Reshaping a minibinder against a DUF86 protein

The binder covers a largely helical surface of a DUF86 domain-containing protein from a Calditrichota bacterium. Hydrophobic side chains lie among polar and charged ones there, beside a loop bearing tyrosine and arginine.

Target sequence: MSQRNEIYVVDILHAARLVQSFLLNVDRGAFDRDIMRQSAVIHQLMVIGEAAKHISQQFKDDHPEVPWKDMAGMRDILIHAYRRINLDEVWSAAKVHVPDLIRQIEPLMPSNQ

Starting minibinder, 77 residues: MEELARFLLSLGNPNIFIGFVIIIHLARSDDDDEEVRKYMEESLSYMAEDLREMGFSEEEVEEVLDGIREIVRELRS

The two are predicted to dock like this:
């Protein structure tokens, strides 16, 4: 139980840090013009949302400060956009929600990661 | 997979390429629920429509879709 949740916590944090690195010194206009960057960010948001869905409800209940619902919502935004990617929602998730989830999940990292 | 990914990226349509990226991610997932199956079906249908609008023939469109379906099959096996 706790070892599996810790794996998902590591996955979430790693993916979230990648999102930040992909957007370092990148404004919204540059993001809109760069399909490769868009796809890289979107892939990591999927990883975050899927990992969050695998974390046990008990673990989520023990850590209510963590925005578990926002993480799951990251995947839902993408998987319901069958044809047109909503870049406003992607940008908001990446620039607003990702920094917040990093701050809240970092204290949960297992020792040495 | 790399050849198909490069081709799709070269088209300059973010919805086509990102749809492909999401499909590949979902194919690697252990989840095979109805939501995932719906995404794959609908996304491929819209991709086909976008390819037709770009001027690809029906044969060319089906070749692309079949290529994606084969990759999904391989990733899930």

Every structure and binding outcome here comes from computation rather than experiment. Each design makes one or more swaps in the binder and is compared with the parent sequence, the best one so far.

Would you expect Pro14Ala, Asn15Asp and His25Phe, all in helix 2, to loosen the binder's hold?

Result: No, they are predicted to tighten it, and this becomes the parent sequence. Ala14, like the proline, rests on target Ile35. Asp15 keeps a hydrogen bond to the backbone of target Ile85 and adds a salt bridge to neighboring Arg84. Phe25 gives up a hydrogen bond to target His43 but still covers His43, Met46, Val47 and Glu50. Charge pairing and hydrophobic packing may both help, though no single swap can take the credit.

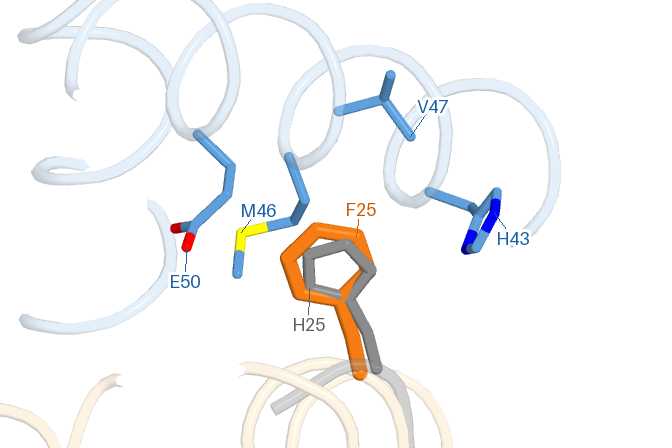
His25Phe, with the old side chain gray, the new one orange, and target His43, Met46, Val47 and Glu50 blue. These views use one predicted model apiece and draw its polar contacts as dashes; a bond that most other predictions lack is treated as absent in the text.

Statement: Asp50Glu, in helix 3, would impair recognition of the target. True?

Result: True, predicted recognition suffers. Asp50 forms salt bridges with target Arg83 and Arg84, whereas glutamate finds no lasting partner. The charge is unchanged, so side-chain length probably matters.

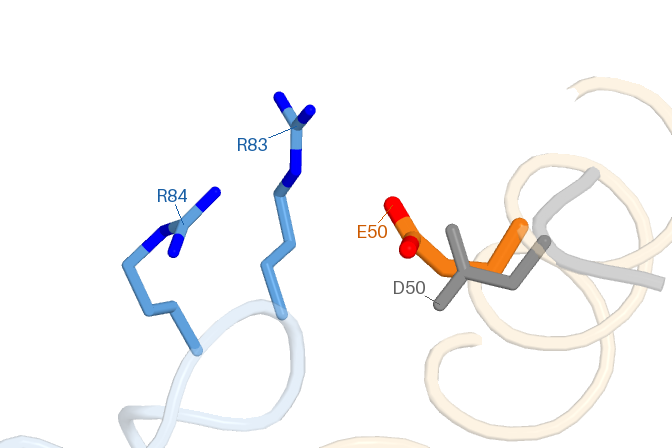
Asp50Glu beside target Arg83 and Arg84.

Does Gly12Val, in a binder loop, affect binding?

Result: It seems to: predicted binding weakens sharply. Both residues only graze target Ile35, so the contacts offer no explanation. The loop may need a backbone shape that glycine adopts more easily.

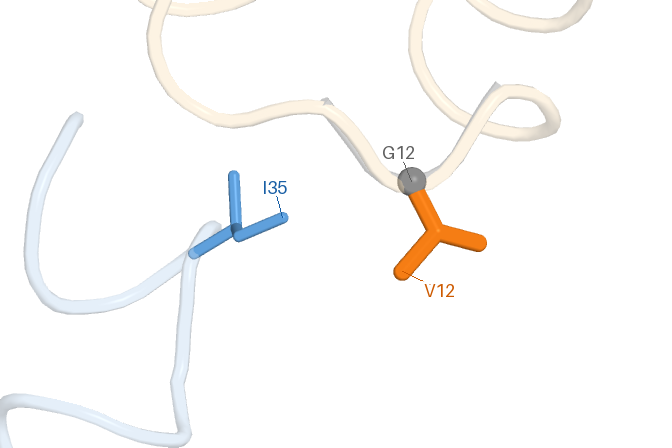
Gly12Val near target Ile35.

Would Asp15Asn, Phe25Tyr and Tyr46Phe be a step backward?

Result: Yes, modelled binding worsens greatly. Asn15 keeps the backbone hydrogen bond but loses the salt bridge to target Arg84. The new rings at binder positions 25 and 46 (helix 3) keep their predecessors' partners. The lost charge is a plausible cause, but adding or removing a ring hydroxyl could also matter.

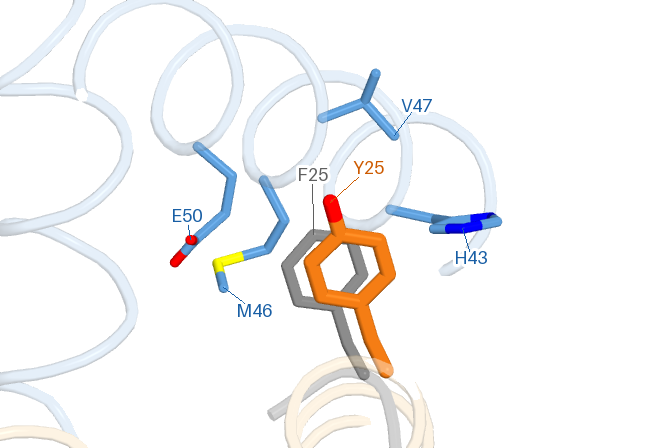
Phe25Tyr with target His43, Met46, Val47 and Glu50.

Would you expect Asp15Tyr to loosen the hold?

Result: Yes, the computed hold is far looser. Tyrosine lies against target Arg84 and Ile85 without aspartate's salt bridge or backbone hydrogen bond. Bulk appears to be a poor substitute for those polar links.

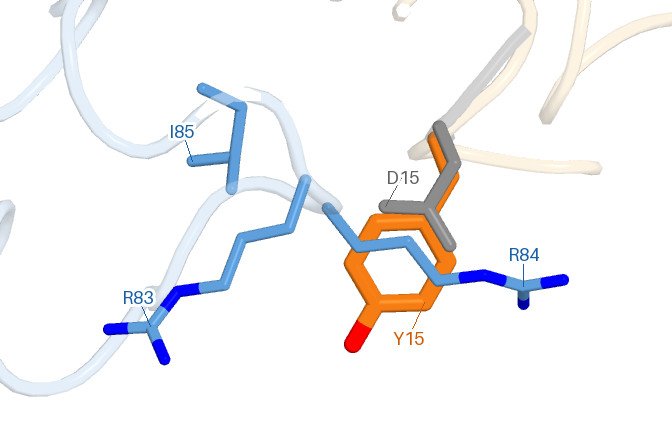
Asp15Tyr with target Arg83, Arg84 and Ile85.

Statement: Asp15Glu would impair recognition. True?

Result: True, and the predicted loss is large. Glutamate keeps the charge, yet also loses both polar links to target Arg84 and Ile85. Its extra methylene probably carries the carboxylate out of position.

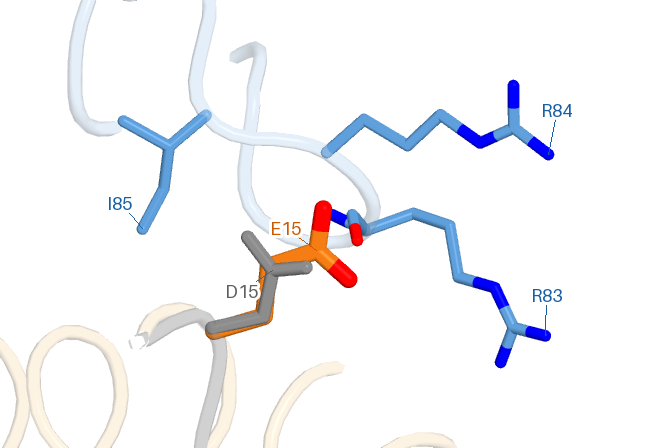
Asp15Glu with target Arg83, Arg84 and Ile85.

Do Gly12Trp, Phe17Tyr and Phe25Leu affect binding?

Result: They seem to: modelled binding is much weaker. Trp12 makes fuller contact with target Ile35, but Tyr17, in helix 2, loses target Ser39, and Leu25 no longer reaches target Val47 or Glu50. Reduced coverage may contribute, as may replacing the loop glycine again.

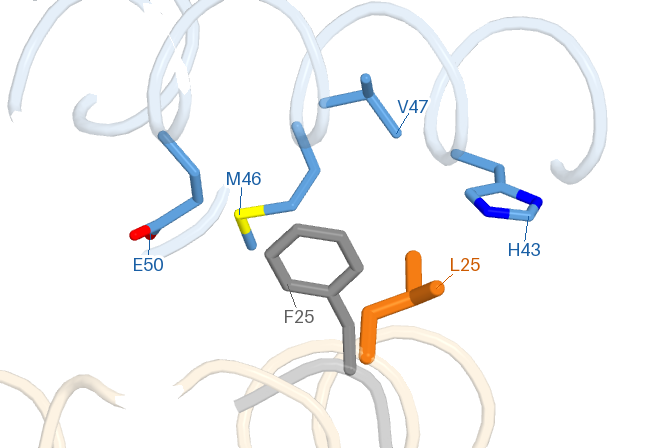
Phe25Leu with target His43, Met46, Val47 and Glu50.

Would Ser43Lys, in helix 3, be a step backward?

Result: No, it is a predicted step forward and joins the parent sequence. Serine only brushes target Tyr82, while lysine hydrogen-bonds to the backbone of target Tyr82 and Arg83. Its long side chain presumably delivers an amine to carbonyl oxygens beyond serine's reach.

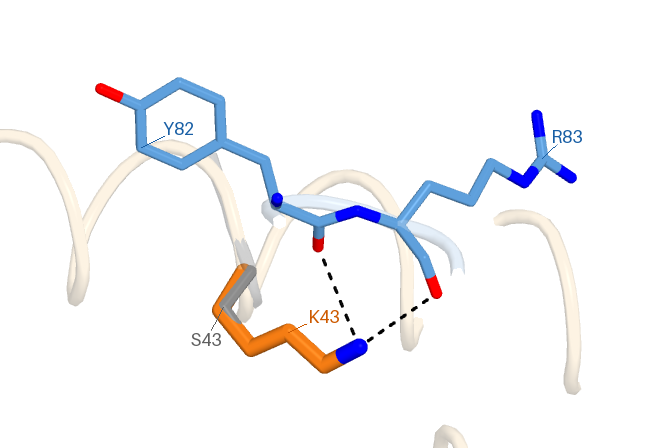
Ser43Lys beside target Tyr82 and Arg83.

Would you expect Ile18Ser, Lys43Gln and Tyr46Gln to loosen the hold?

Result: Yes, it is predicted to loosen greatly. Ile18, in helix 2, nestles among target Gln38, Ser39, Ile42 and Ile85, while serine merely skims the last two. Gln43 loses lysine's backbone bonds, and Gln46 trades target Tyr82 and Arg83 for Arg84. Both helices lose contacts, so the blame may be shared.

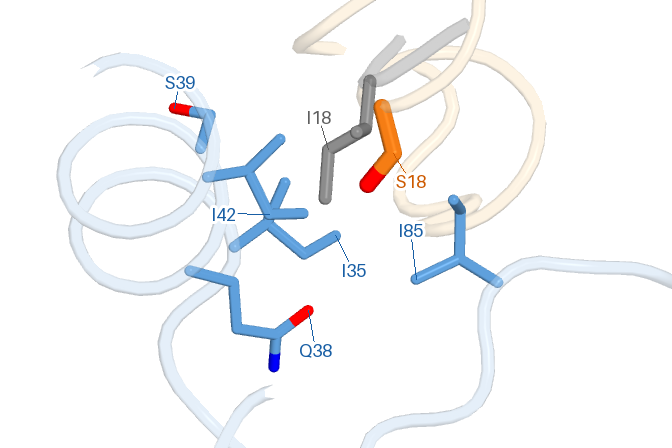
Ile18Ser with target Ile35, Gln38, Ser39, Ile42 and Ile85.

Statement: Asp31Lys, Tyr46Asp and Glu49Asp would impair recognition. True?

Result: True, computed recognition is severely impaired. The binder sits differently, and its loop residue 31 exchanges a salt bridge with target Lys53 for contact with target Ile35. In helix 3, neither new aspartate holds a partner, so tyrosine's packing and glutamate's salt bridge to target Arg83 are gone. The rearrangement makes individual effects hard to separate.

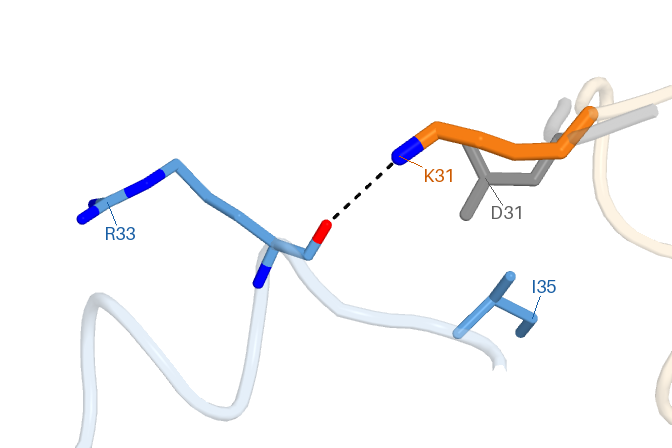
Asp31Lys near target Arg33 and Ile35, with the old binder laid onto the new pose.

Does Tyr46Asp alone affect binding?

Result: It seems to: predicted binding falls steeply. Aspartate still touches target Arg83 but loses Tyr82, as do binder Lys38 and Tyr39. The binder's ring may organize the packing around that target tyrosine, a role a small acid would struggle to fill.

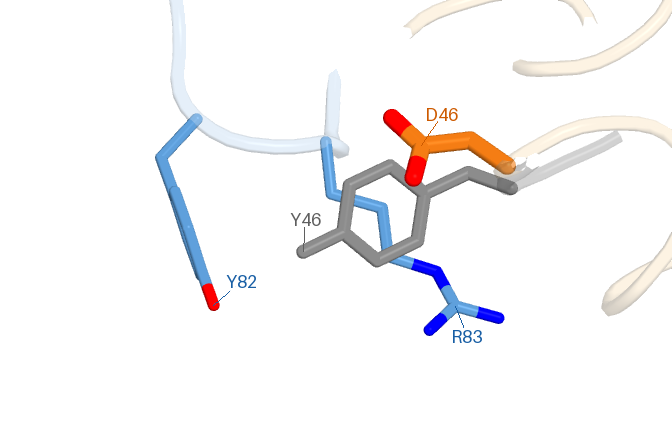
Tyr46Asp beside target Tyr82 and Arg83.

Would Lys43Gln alone be a step backward?

Result: Yes, expected binding is far worse. Glutamine just grazes target Ala81 and Arg83, without lysine's backbone bonds. Binder Lys38, Tyr39 and Glu42 also lose target Tyr82, suggesting that lysine fastens helix 3 to the target loop.

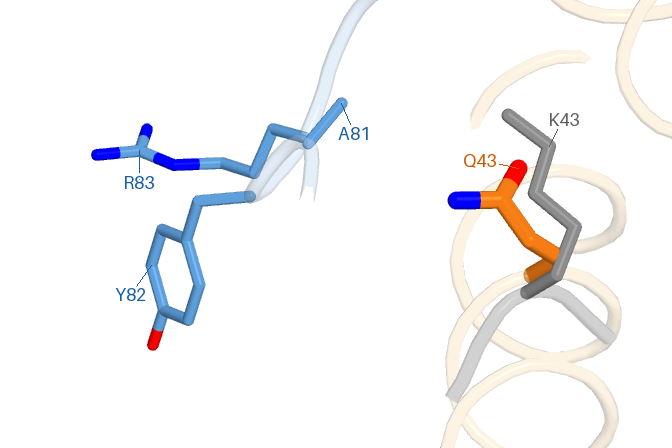
Lys43Gln with target Ala81, Tyr82 and Arg83.

Would you expect Leu9Gly, Glu35Ile and Asp50Glu to loosen the hold?

Result: Yes, the modelled hold is much looser. In helix 1, glycine removes leucine's packing against target Ile35 and Met36. In helix 3, isoleucine forfeits glutamate's salt bridge to target Arg75 and hydrogen bond to target His80. Binder Glu50 pairs with target Arg84 but not Arg83. The binder also shifts, and any of these losses could contribute.

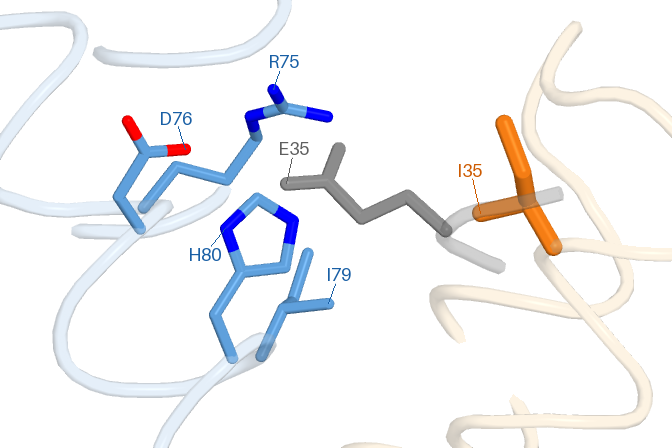
Glu35Ile with target Arg75, Asp76, Ile79 and His80.

Statement: Ala14Pro, Phe25Asp and Lys43Trp would impair recognition. True?

Result: True, predicted recognition is far poorer. Pro14 still meets target Ile35. Asp25 hydrogen-bonds to target His43 but loses Val47 and Glu50, and its charge may suit this partly hydrophobic patch poorly. Trp43 replaces lysine's bonds with one to the backbone of target Ile79 and leans on Ala81, Arg84 and Ile85. Binder Asp15 also loses its backbone bond, so the new contacts come with losses elsewhere.

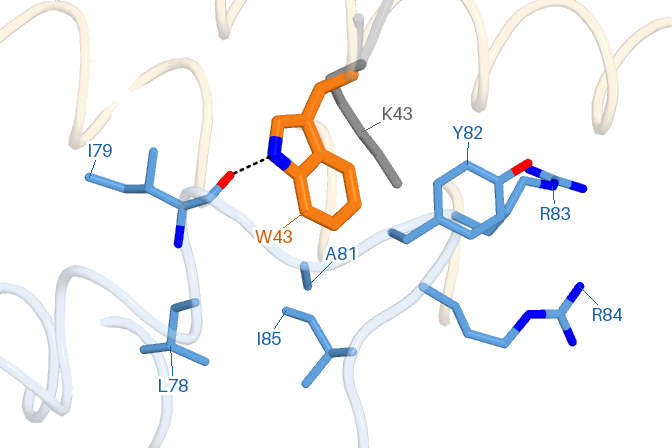
Lys43Trp with target Leu78, Ile79 and Ala81 through Ile85.

Does Glu35Asp affect binding?

Result: It doesn't appear to: predicted binding is about the same, and the parent sequence stays. Aspartate keeps the salt bridge to target Arg75 and contact with Ile79, but loses the hydrogen bond to target His80. That bond may be dispensable, or offset by new links from binder Ser29 to target Glu50 and binder Asp33 to target Arg75.

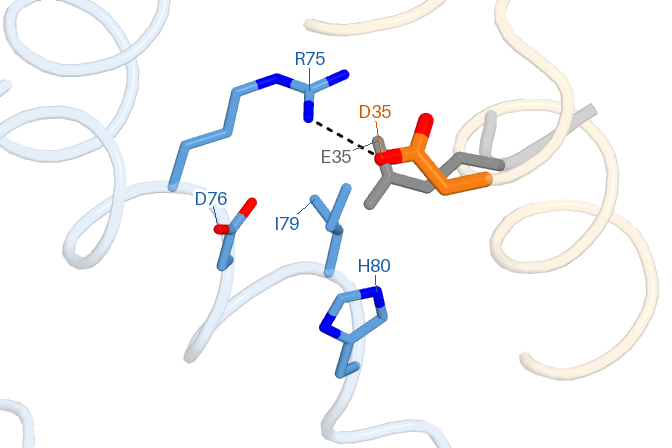
Glu35Asp with target Arg75, Asp76, Ile79 and His80.

Would Leu9Met, Ile18Gln and Tyr46Trp be a step backward?

Result: Yes, computed binding worsens. Met9 loses target Ile35, and Gln18 gains a hydrogen bond to target Gln38 but loses Ile85. Trp46 keeps tyrosine's partners. Binder Asp15's backbone bond and Glu49's salt bridge also disappear, so both packing and polar fit may suffer.

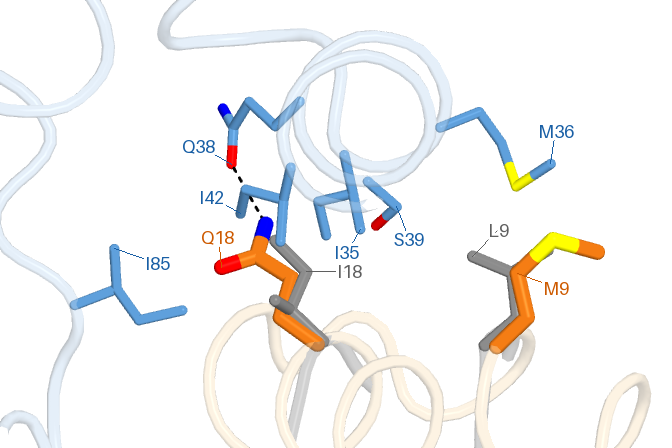
Ile18Gln and Leu9Met with target Ile35, Met36, Gln38, Ser39, Ile42 and Ile85.

The best design carries Pro14Ala, Asn15Asp, His25Phe and Ser43Lys. It is predicted to bind far better than the start, with a confidently modelled interface.

Final sequence: MEELARFLLSLGNADIFIGFVIIIFLARSDDDDEEVRKYMEEKLSYMAEDLREMGFSEEEVEEVLDGIREIVRELRS

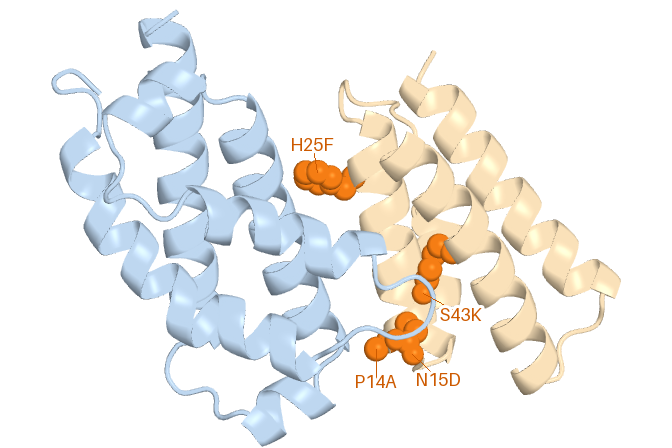
The whole final complex, target pale blue and binder pale orange, with side chains that differ from the start as orange spheres.

The predictions favor a precise grip on the target loop from Tyr82 to Ile85. On the binder, that means aspartate at 15 for a salt bridge and backbone bond, lysine at 43 to reach the backbone, tyrosine at 46 for packing, and acids at 49, 50 and 53 facing the arginines, with aspartate preferred at 50.

Against the target helices, they favor hydrophobic binder residues such as Leu9, Phe17, Ile18 and Phe25, although these are only varied alongside other swaps. Either acid serves at binder position 35, opposite target Arg75. The predictions argue against replacing the binder's Gly12 with bulkier residues, lengthening Asp15 or Asp50, exchanging Lys43 for glutamine, or giving up packing side chains for small or polar ones.